Client: What catches my eye on this target, an unannotated protein from an Actinomycetes bacterium, is a loop proline just ahead of a strand in the binding site.

The target sequence is: MNFWYAGCAPCRVEMPELVELQDLFLPEGVQFIGVNVRDTAETSLAFARKIGMNFPSVMDAKTGSVVLGFTGVVTPQAVPTTLVIDSEGNVSARVLGRIDKGILKALIETAIKEKP

The starting minibinder is: DVEFEFVFGDMSEETALRALFALARVMYKRGEKKGDSYLMRIAEDFLKSFLEALGESPETYEEELEELRRQ

Here is the predicted structure of the unmutated complex.
Amino acid sequence: MNFWYAGCAPCRVEMPELVELQDLFLPEGVQFIGVNVRDTAETSLAFARKIGMNFPSVMDAKTGSVVLGFTGVVTPQAVPTTLVIDSEGNVSARVLGRIDKGILKALIETAIKEKP
Amino acid sequence: DVEFEFVFGDMSEETALRALFALARVMYKRGEKKGDSYLMRIAEDFLKSFLEALGESPETYEEELEELRRQ
Repeated sequence: MNFWYAGCAPCRVEMPELVELQDLFLPEGVQFIGVNVRDTAETSLAFARKIGMNFPSVMDAKTGSVVLGFTGVVTPQAVPTTLVIDSEGNVSARVLGRIDKGILKALIETAIKEKP
Repeated sequence: DVEFEFVFGDMSEETALRALFALARVMYKRGEKKGDSYLMRIAEDFLKSFLEALGESPETYEEELEELRRQ
């Protein structure tokens, strides 16, 4: 899960690498999901098309329901935040700030290996 | 009921549906594990919202809700 918004400079820098990682891990059953914490659907769609995002986003700016559901793990001010979540609903890793592609790749690989 | 809004970009609906169902399932399982009825309800409302956006019937909702709850 990646918490983001279009005006976030670190989010914009990391998004192409997230697109690459989604393509890499899709055959292994890994699905990336965006949570847009500040934008309208129109703004988010425009950004998604410009970057070529290959995973869907939920719009959370109006309700904050997804952020609230992860209270204690994420805050709306800690953007970008990336969560690696296993099939049991455990948060296997939390990356605060801009991702490192190699580190995130390794965290995802570890979560896949520990899946019982 | 919480209503959700989604952005798919240029993805197919089938690919987006799989991704959104995976999120709903993860939220539901996390809520069940933590005893967090709010997160479990959010997961169910999330599922209902995207099925409704795709024009699915109430019968499909019940089937998909049972699948969401299955381990």

Consultant: That is the target's Pro56, and the binder's Phe8, Met11, Ala19 and Leu20 gather around it. The binder's strand pairs with target Ser57 and Met59, while its first helix reaches to the target loop around Glu88. All structures and binding outcomes here come from computation, not measurement.

Client: What is the net effect on binding of D10N/K33R?

Consultant: No net effect is predicted. Binder Asn10 gives up the aspartate's salt bridge to target Arg49 for contact with Gly52 and a backbone hydrogen bond to Met53. Binder Arg33 keeps the hydrogen bond to target Glu88 and adds one to Asn90. Gains and losses may cancel, and the starting sequence remains the working design.

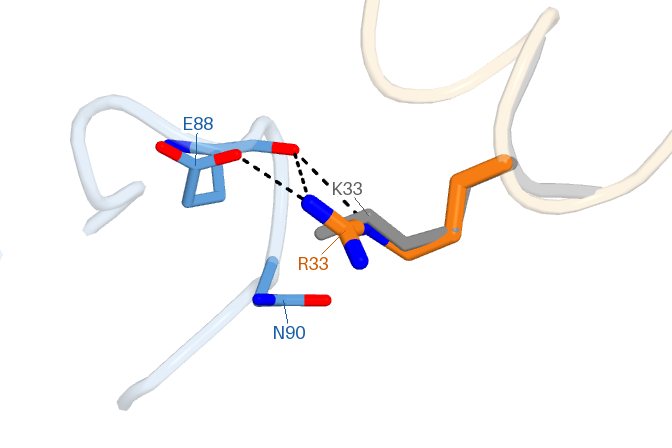
K33R is shown with the old side chain in gray, the new one in orange, and target Glu88 and Asn90 in blue. The close-ups each come from a single predicted structure, whose polar contacts are dashed; a bond that most other predictions lack is treated as absent in the text.

Client: Does M11A/K29R help or hurt?

Consultant: It is predicted to help, and becomes the working design. Binder Ala11 still touches target Asn54 and Phe55 but leaves Pro56, which binder Ala16 now meets. Binder Asp10 gains the backbone bond to target Met53, so a smaller neighbour may let the loop settle. Binder Arg29 stays against target Glu88 but loses the hydrogen bond to Ser87. Neither swap can take sole credit.

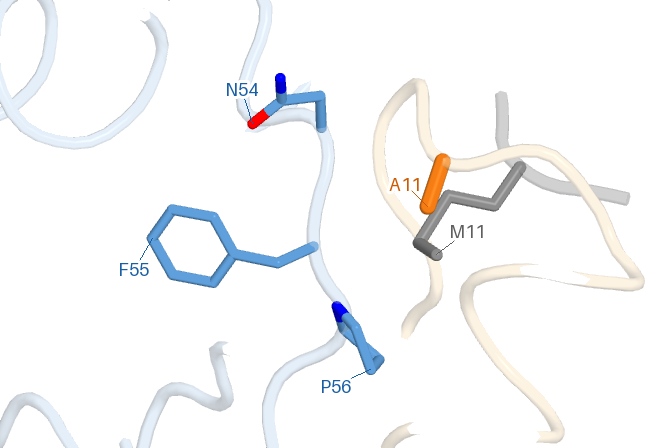
M11A is shown beside target Asn54, Phe55 and Pro56.

Client: Would V7I/D10N/K33R/E63K disrupt binding?

Consultant: No, it enhances predicted binding, and all four swaps carry forward. Binder Ile7 occupies valine's patch of target Ala41, Ser44, Leu45, Ser57 and Met59, perhaps filling it better. Binder Asn10 keeps the aspartate's contacts, Arg33 adds a hydrogen bond to target Asn90, and binder position 63 has no steady contact either way. D10N/K33R was neutral earlier, which hints at the other swaps, though the background differs.

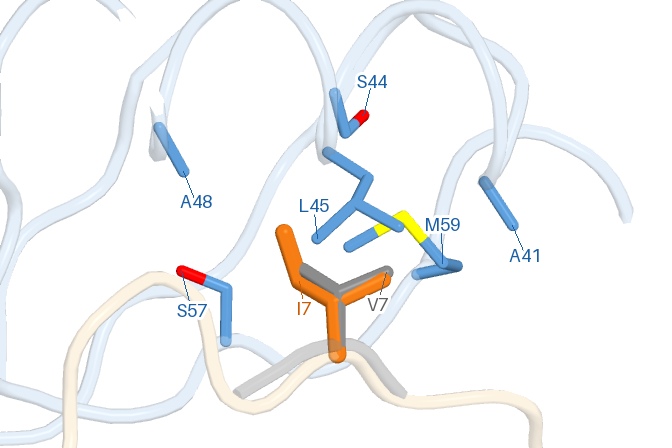
V7I is shown among target Ala41, Ser44, Leu45, Ala48, Ser57 and Met59.

Client: Should V2I/K34R be avoided?

Consultant: Not necessarily; it is modelled as neutral, so the working design stands. Either side chain at binder position 2 only grazes target Thr63 and Ser65, and binder position 34 finds no lasting partner.

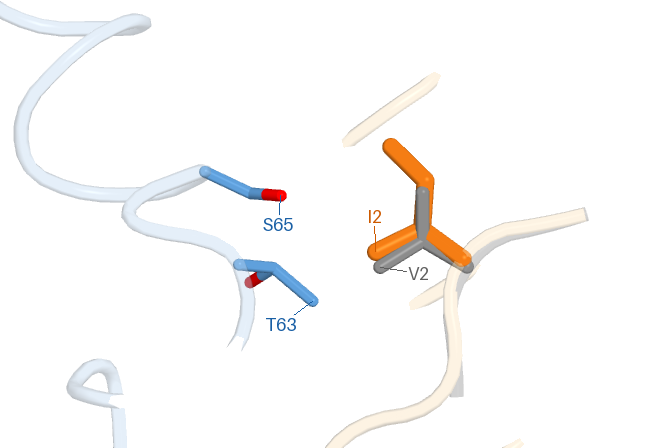
V2I is shown near target Thr63 and Ser65.

Client: Is the N10D/A11M candidate better, worse or equivalent?

Consultant: A worse binder, by prediction, and it is dropped. Binder Asp10 loses target Gly52 and the backbone bond to Met53, while binder Met11 regains target Pro56 as binder Ala16 loses it. Aspartate made that backbone bond when alanine was beside it, so I suspect the methionine's bulk.

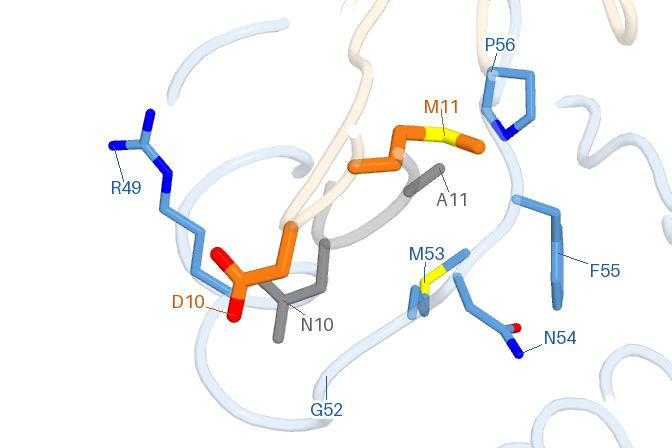
N10D/A11M is shown with target Arg49 and the stretch from Gly52 to Pro56.

Client: Does A22P/R33H strengthen the binder's hold?

Consultant: No, computed binding gets weaker, so neither swap stays. Binder Pro22 loses alanine's contact with target Gln31, and binder His33 loses target Glu88 and Asn90. Binder Ala19 and Leu20 also leave target Pro56. Proline may distort the helix, and histidine may be too short to stand in for arginine.

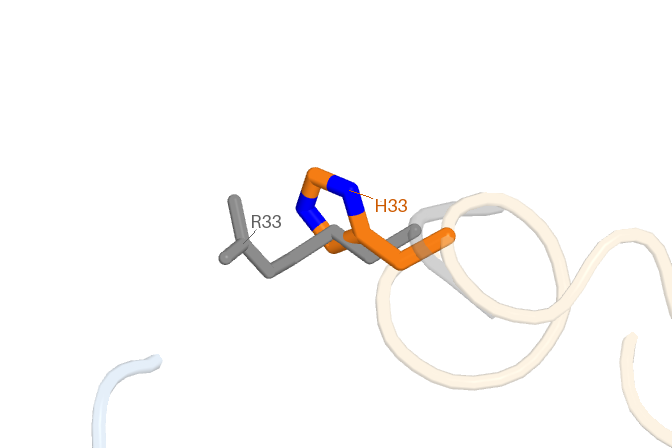
R33H is shown with the old binder laid onto the new pose and no target residue close enough to draw.

Client: What does I7F do to binding overall?

Consultant: It gives a predicted net loss, so Ile7 stays. Binder Phe7 keeps the backbone bond to target Ser57 and reaches Trp4 and Ala48, but gives up Ala41. Reaching further need not mean fitting better: beta-branched isoleucine probably suits both the strand and this patch more than a flat ring does.

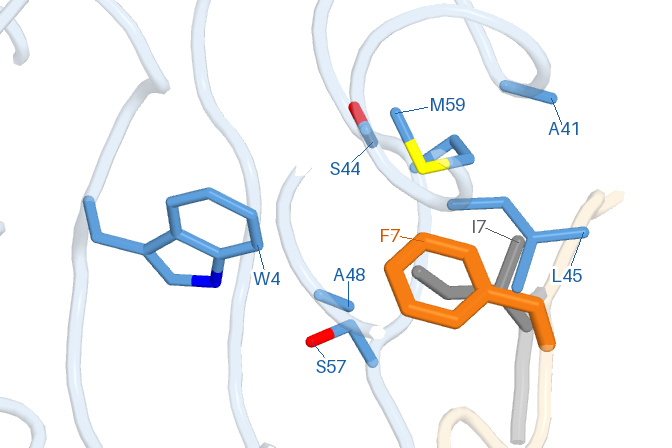
I7F is shown among target Trp4, Ala41, Ser44, Leu45, Ala48, Ser57 and Met59.

Client: Is E5V/N10S a help or a hindrance?

Consultant: A hindrance, in the predictions, and it is set aside. Binder Val5 still pairs with target Met59 but cannot make glutamate's salt bridge to Lys62. Binder Ser10 preserves asparagine's contacts, so the lost charge pair is the likelier cause.

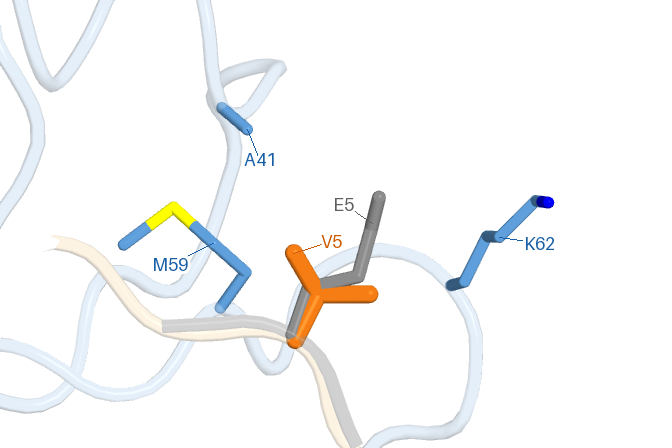
E5V is shown with target Ala41, Met59 and Lys62.

Client: Would T15N/A16Y disrupt binding?

Consultant: Yes, modelled binding suffers, and the working design is unchanged. Binder positions 15 and 16 still meet target Leu26 and Pro56 respectively, while binder Asn10 slips off target Gly52. These small shifts don't clearly explain the loss.

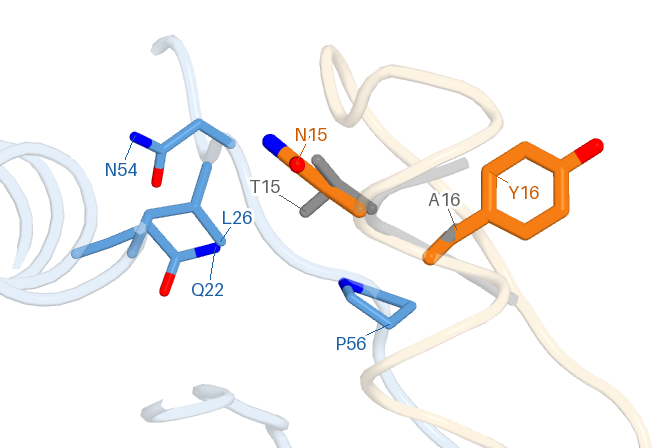
T15N/A16Y is shown with target Gln22, Leu26, Asn54 and Pro56.

Client: Should I steer clear of A11L/R33N?

Consultant: Yes, expected binding drops. Like methionine, binder Leu11 reaches target Pro56 while binder Ala16 loses it, and binder Asn10 lets go of target Gly52 and Met53. That again suggests crowding. However, the shorter binder Asn33 also loses target Asn90 and holds Glu88 only by a hydrogen bond to its backbone, so the blame may be shared.

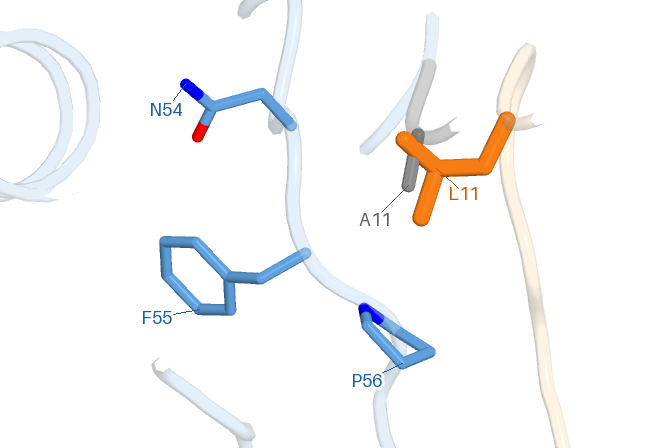
A11L is shown beside target Asn54, Phe55 and Pro56.

Client: How does F6L/L23F rate: better, worse or equivalent?

Consultant: Worse, as computed, so it is not kept. Binder Leu6 rests on target Val58, which phenylalanine only brushed. Binder Phe23 keeps target Met1 and Ile33 and extends to Val58 and Val66. Added contacts don't account for a loss, though the ring could be an awkward fit.

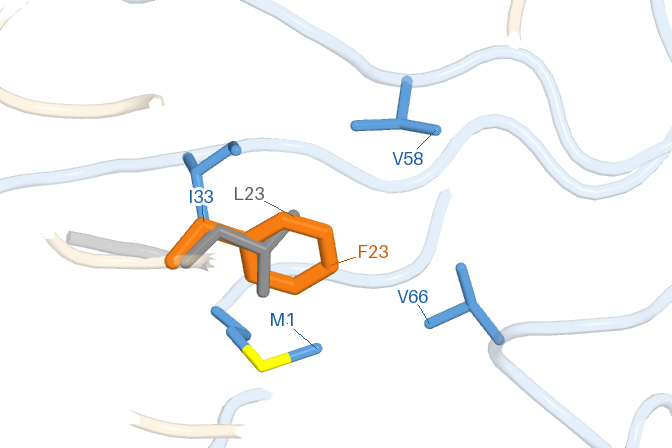
L23F is shown among target Met1, Ile33, Val58 and Val66.

Client: Does A16Y/F46L tighten the grip on the target?

Consultant: Yes, it strengthens predicted binding, and this candidate becomes the working design. Binder Tyr16 stays on target Pro56, and binder Leu46 on target Val58. Nearby, binder Val2, Phe4 and Phe6 gain target Thr63, Val66 and Val58 respectively, perhaps because leucine leaves them room. Aromatic rings often sit well on proline, but A16Y lost when paired with T15N, so its own contribution is uncertain.

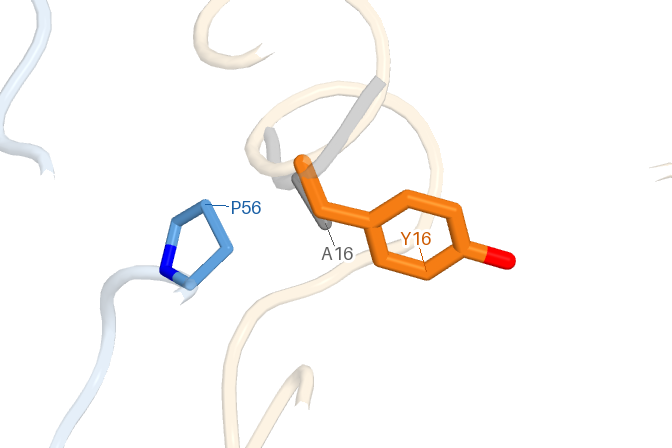
A16Y is shown beside target Pro56.

Client: What is the net effect of A19V/I42Y?

Consultant: A large net loss in predicted binding, and it is discarded. In the working design, binder Ala19 nestles against target Ile33 and Pro56, and binder Ile42 against target Ser65. This candidate yields no reliable bound arrangement, so there are no new contacts to read. Either larger side chain might overfill the interface.

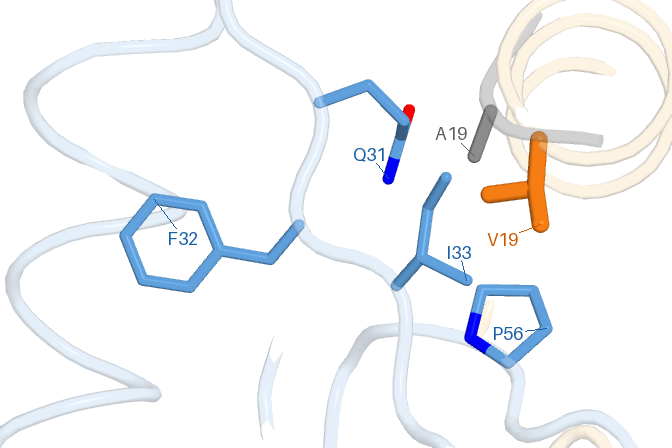
A19V is shown with target Gln31, Phe32, Ile33 and Pro56.

Client: Does Y16A/A19G help or hurt?

Consultant: It hurts modelled binding, so Tyr16 and Ala19 stay. Binder Ala16 still touches target Pro56, but binder Gly19 loses that proline and only skims Gln31 and Ile33. Both swaps remove packing surface, and glycine may also loosen the helix.

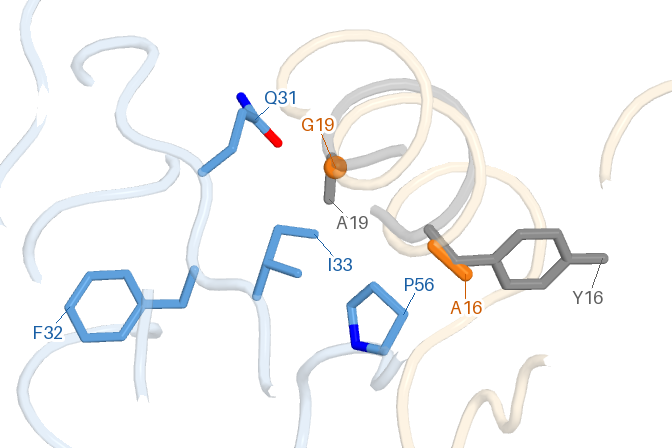
Y16A/A19G is shown with target Gln31, Phe32, Ile33 and Pro56.

Client: Would Y28W disrupt binding?

Consultant: No, it enhances computed binding and joins the working design. Neither ring at binder position 28 has a steady target contact, and binder Val2 loses target Thr63, so the contacts don't explain the gain. An effect on the binder's own fold is possible.

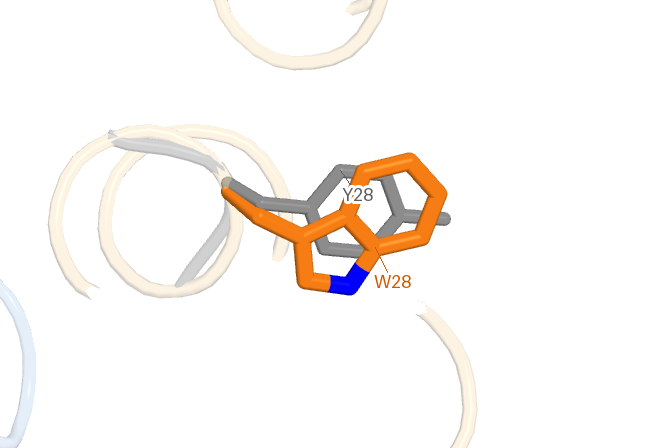
Y28W is shown with no target residue near enough to draw.

Client: Should R18I be avoided?

Consultant: Yes, predicted binding drops. Binder Ile18 leans on target Gln31, which arginine hardly reached, so lost contact at this position is not the reason. A charged side chain may simply suit this polar edge better.

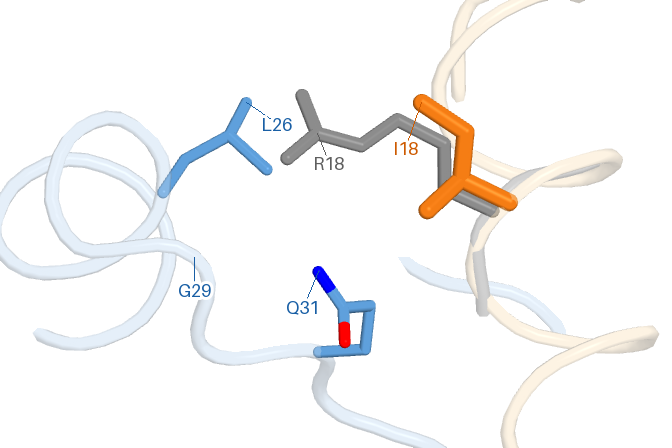
R18I is shown with target Leu26, Gly29 and Gln31.

Client: Is K34R alone better, worse or equivalent?

Consultant: Equivalent, by prediction, so Lys34 stays. Binder position 34 keeps its positive charge and has no stable target contact with either side chain.

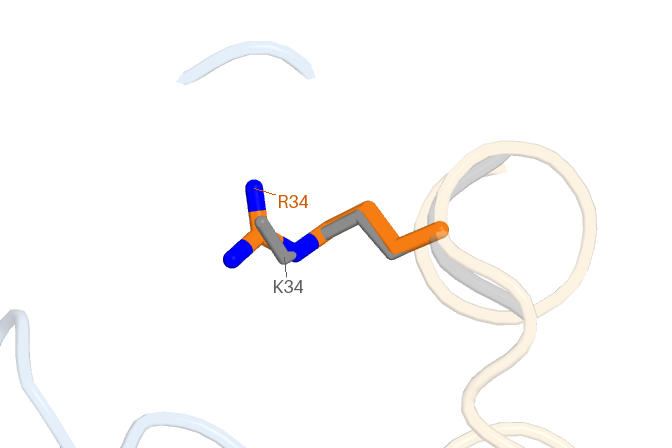
K34R is shown with no target residue within drawing range.

Client: Which design comes out best overall?

Consultant: The one carrying V7I/D10N/A16Y/Y28W/K33R/F46L/E63K on top of the early M11A/K29R. It is predicted to bind far better than the start, with a confidently modelled interface.

Its sequence is: DVEFEFIFGNASEETYLRALFALARVMWRRGERKGDSYLMRIAEDLLKSFLEALGESPETYEKELEELRRQ

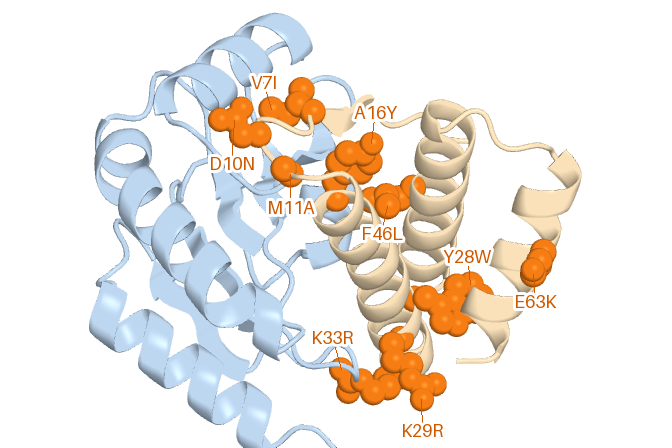
The whole final complex is shown with the target in pale blue, the binder in pale orange, and side chains that differ from the start as orange spheres.

Client: So what does this target want from a binder?

Consultant: The predictions favor a binder strand paired with target Ser57 and Met59, with a branched aliphatic residue, Ile7, against target Ala41 and Leu45, and an acidic Glu5 facing target Lys62. In the following binder loop, they favor a small Ala11 beside a backbone bond from position 10 to target Met53.

Around target Pro56, the favored binder sets Tyr16, a compact Ala19 and Leu20, with binder Leu23 and Leu46 covering target Ile33 and Val58. Long basic side chains, binder Arg29, Arg30 and Arg33, hold the target loop at Glu88 and Gly89.

The predictions disfavor phenylalanine at binder position 7 and isoleucine at 18. Less certainly, because those swaps came in pairs, they also argue against bulk at 11, 23 or 42, valine or glycine at 19, proline in the first helix, a short side chain at 33, and losing the charge at 5.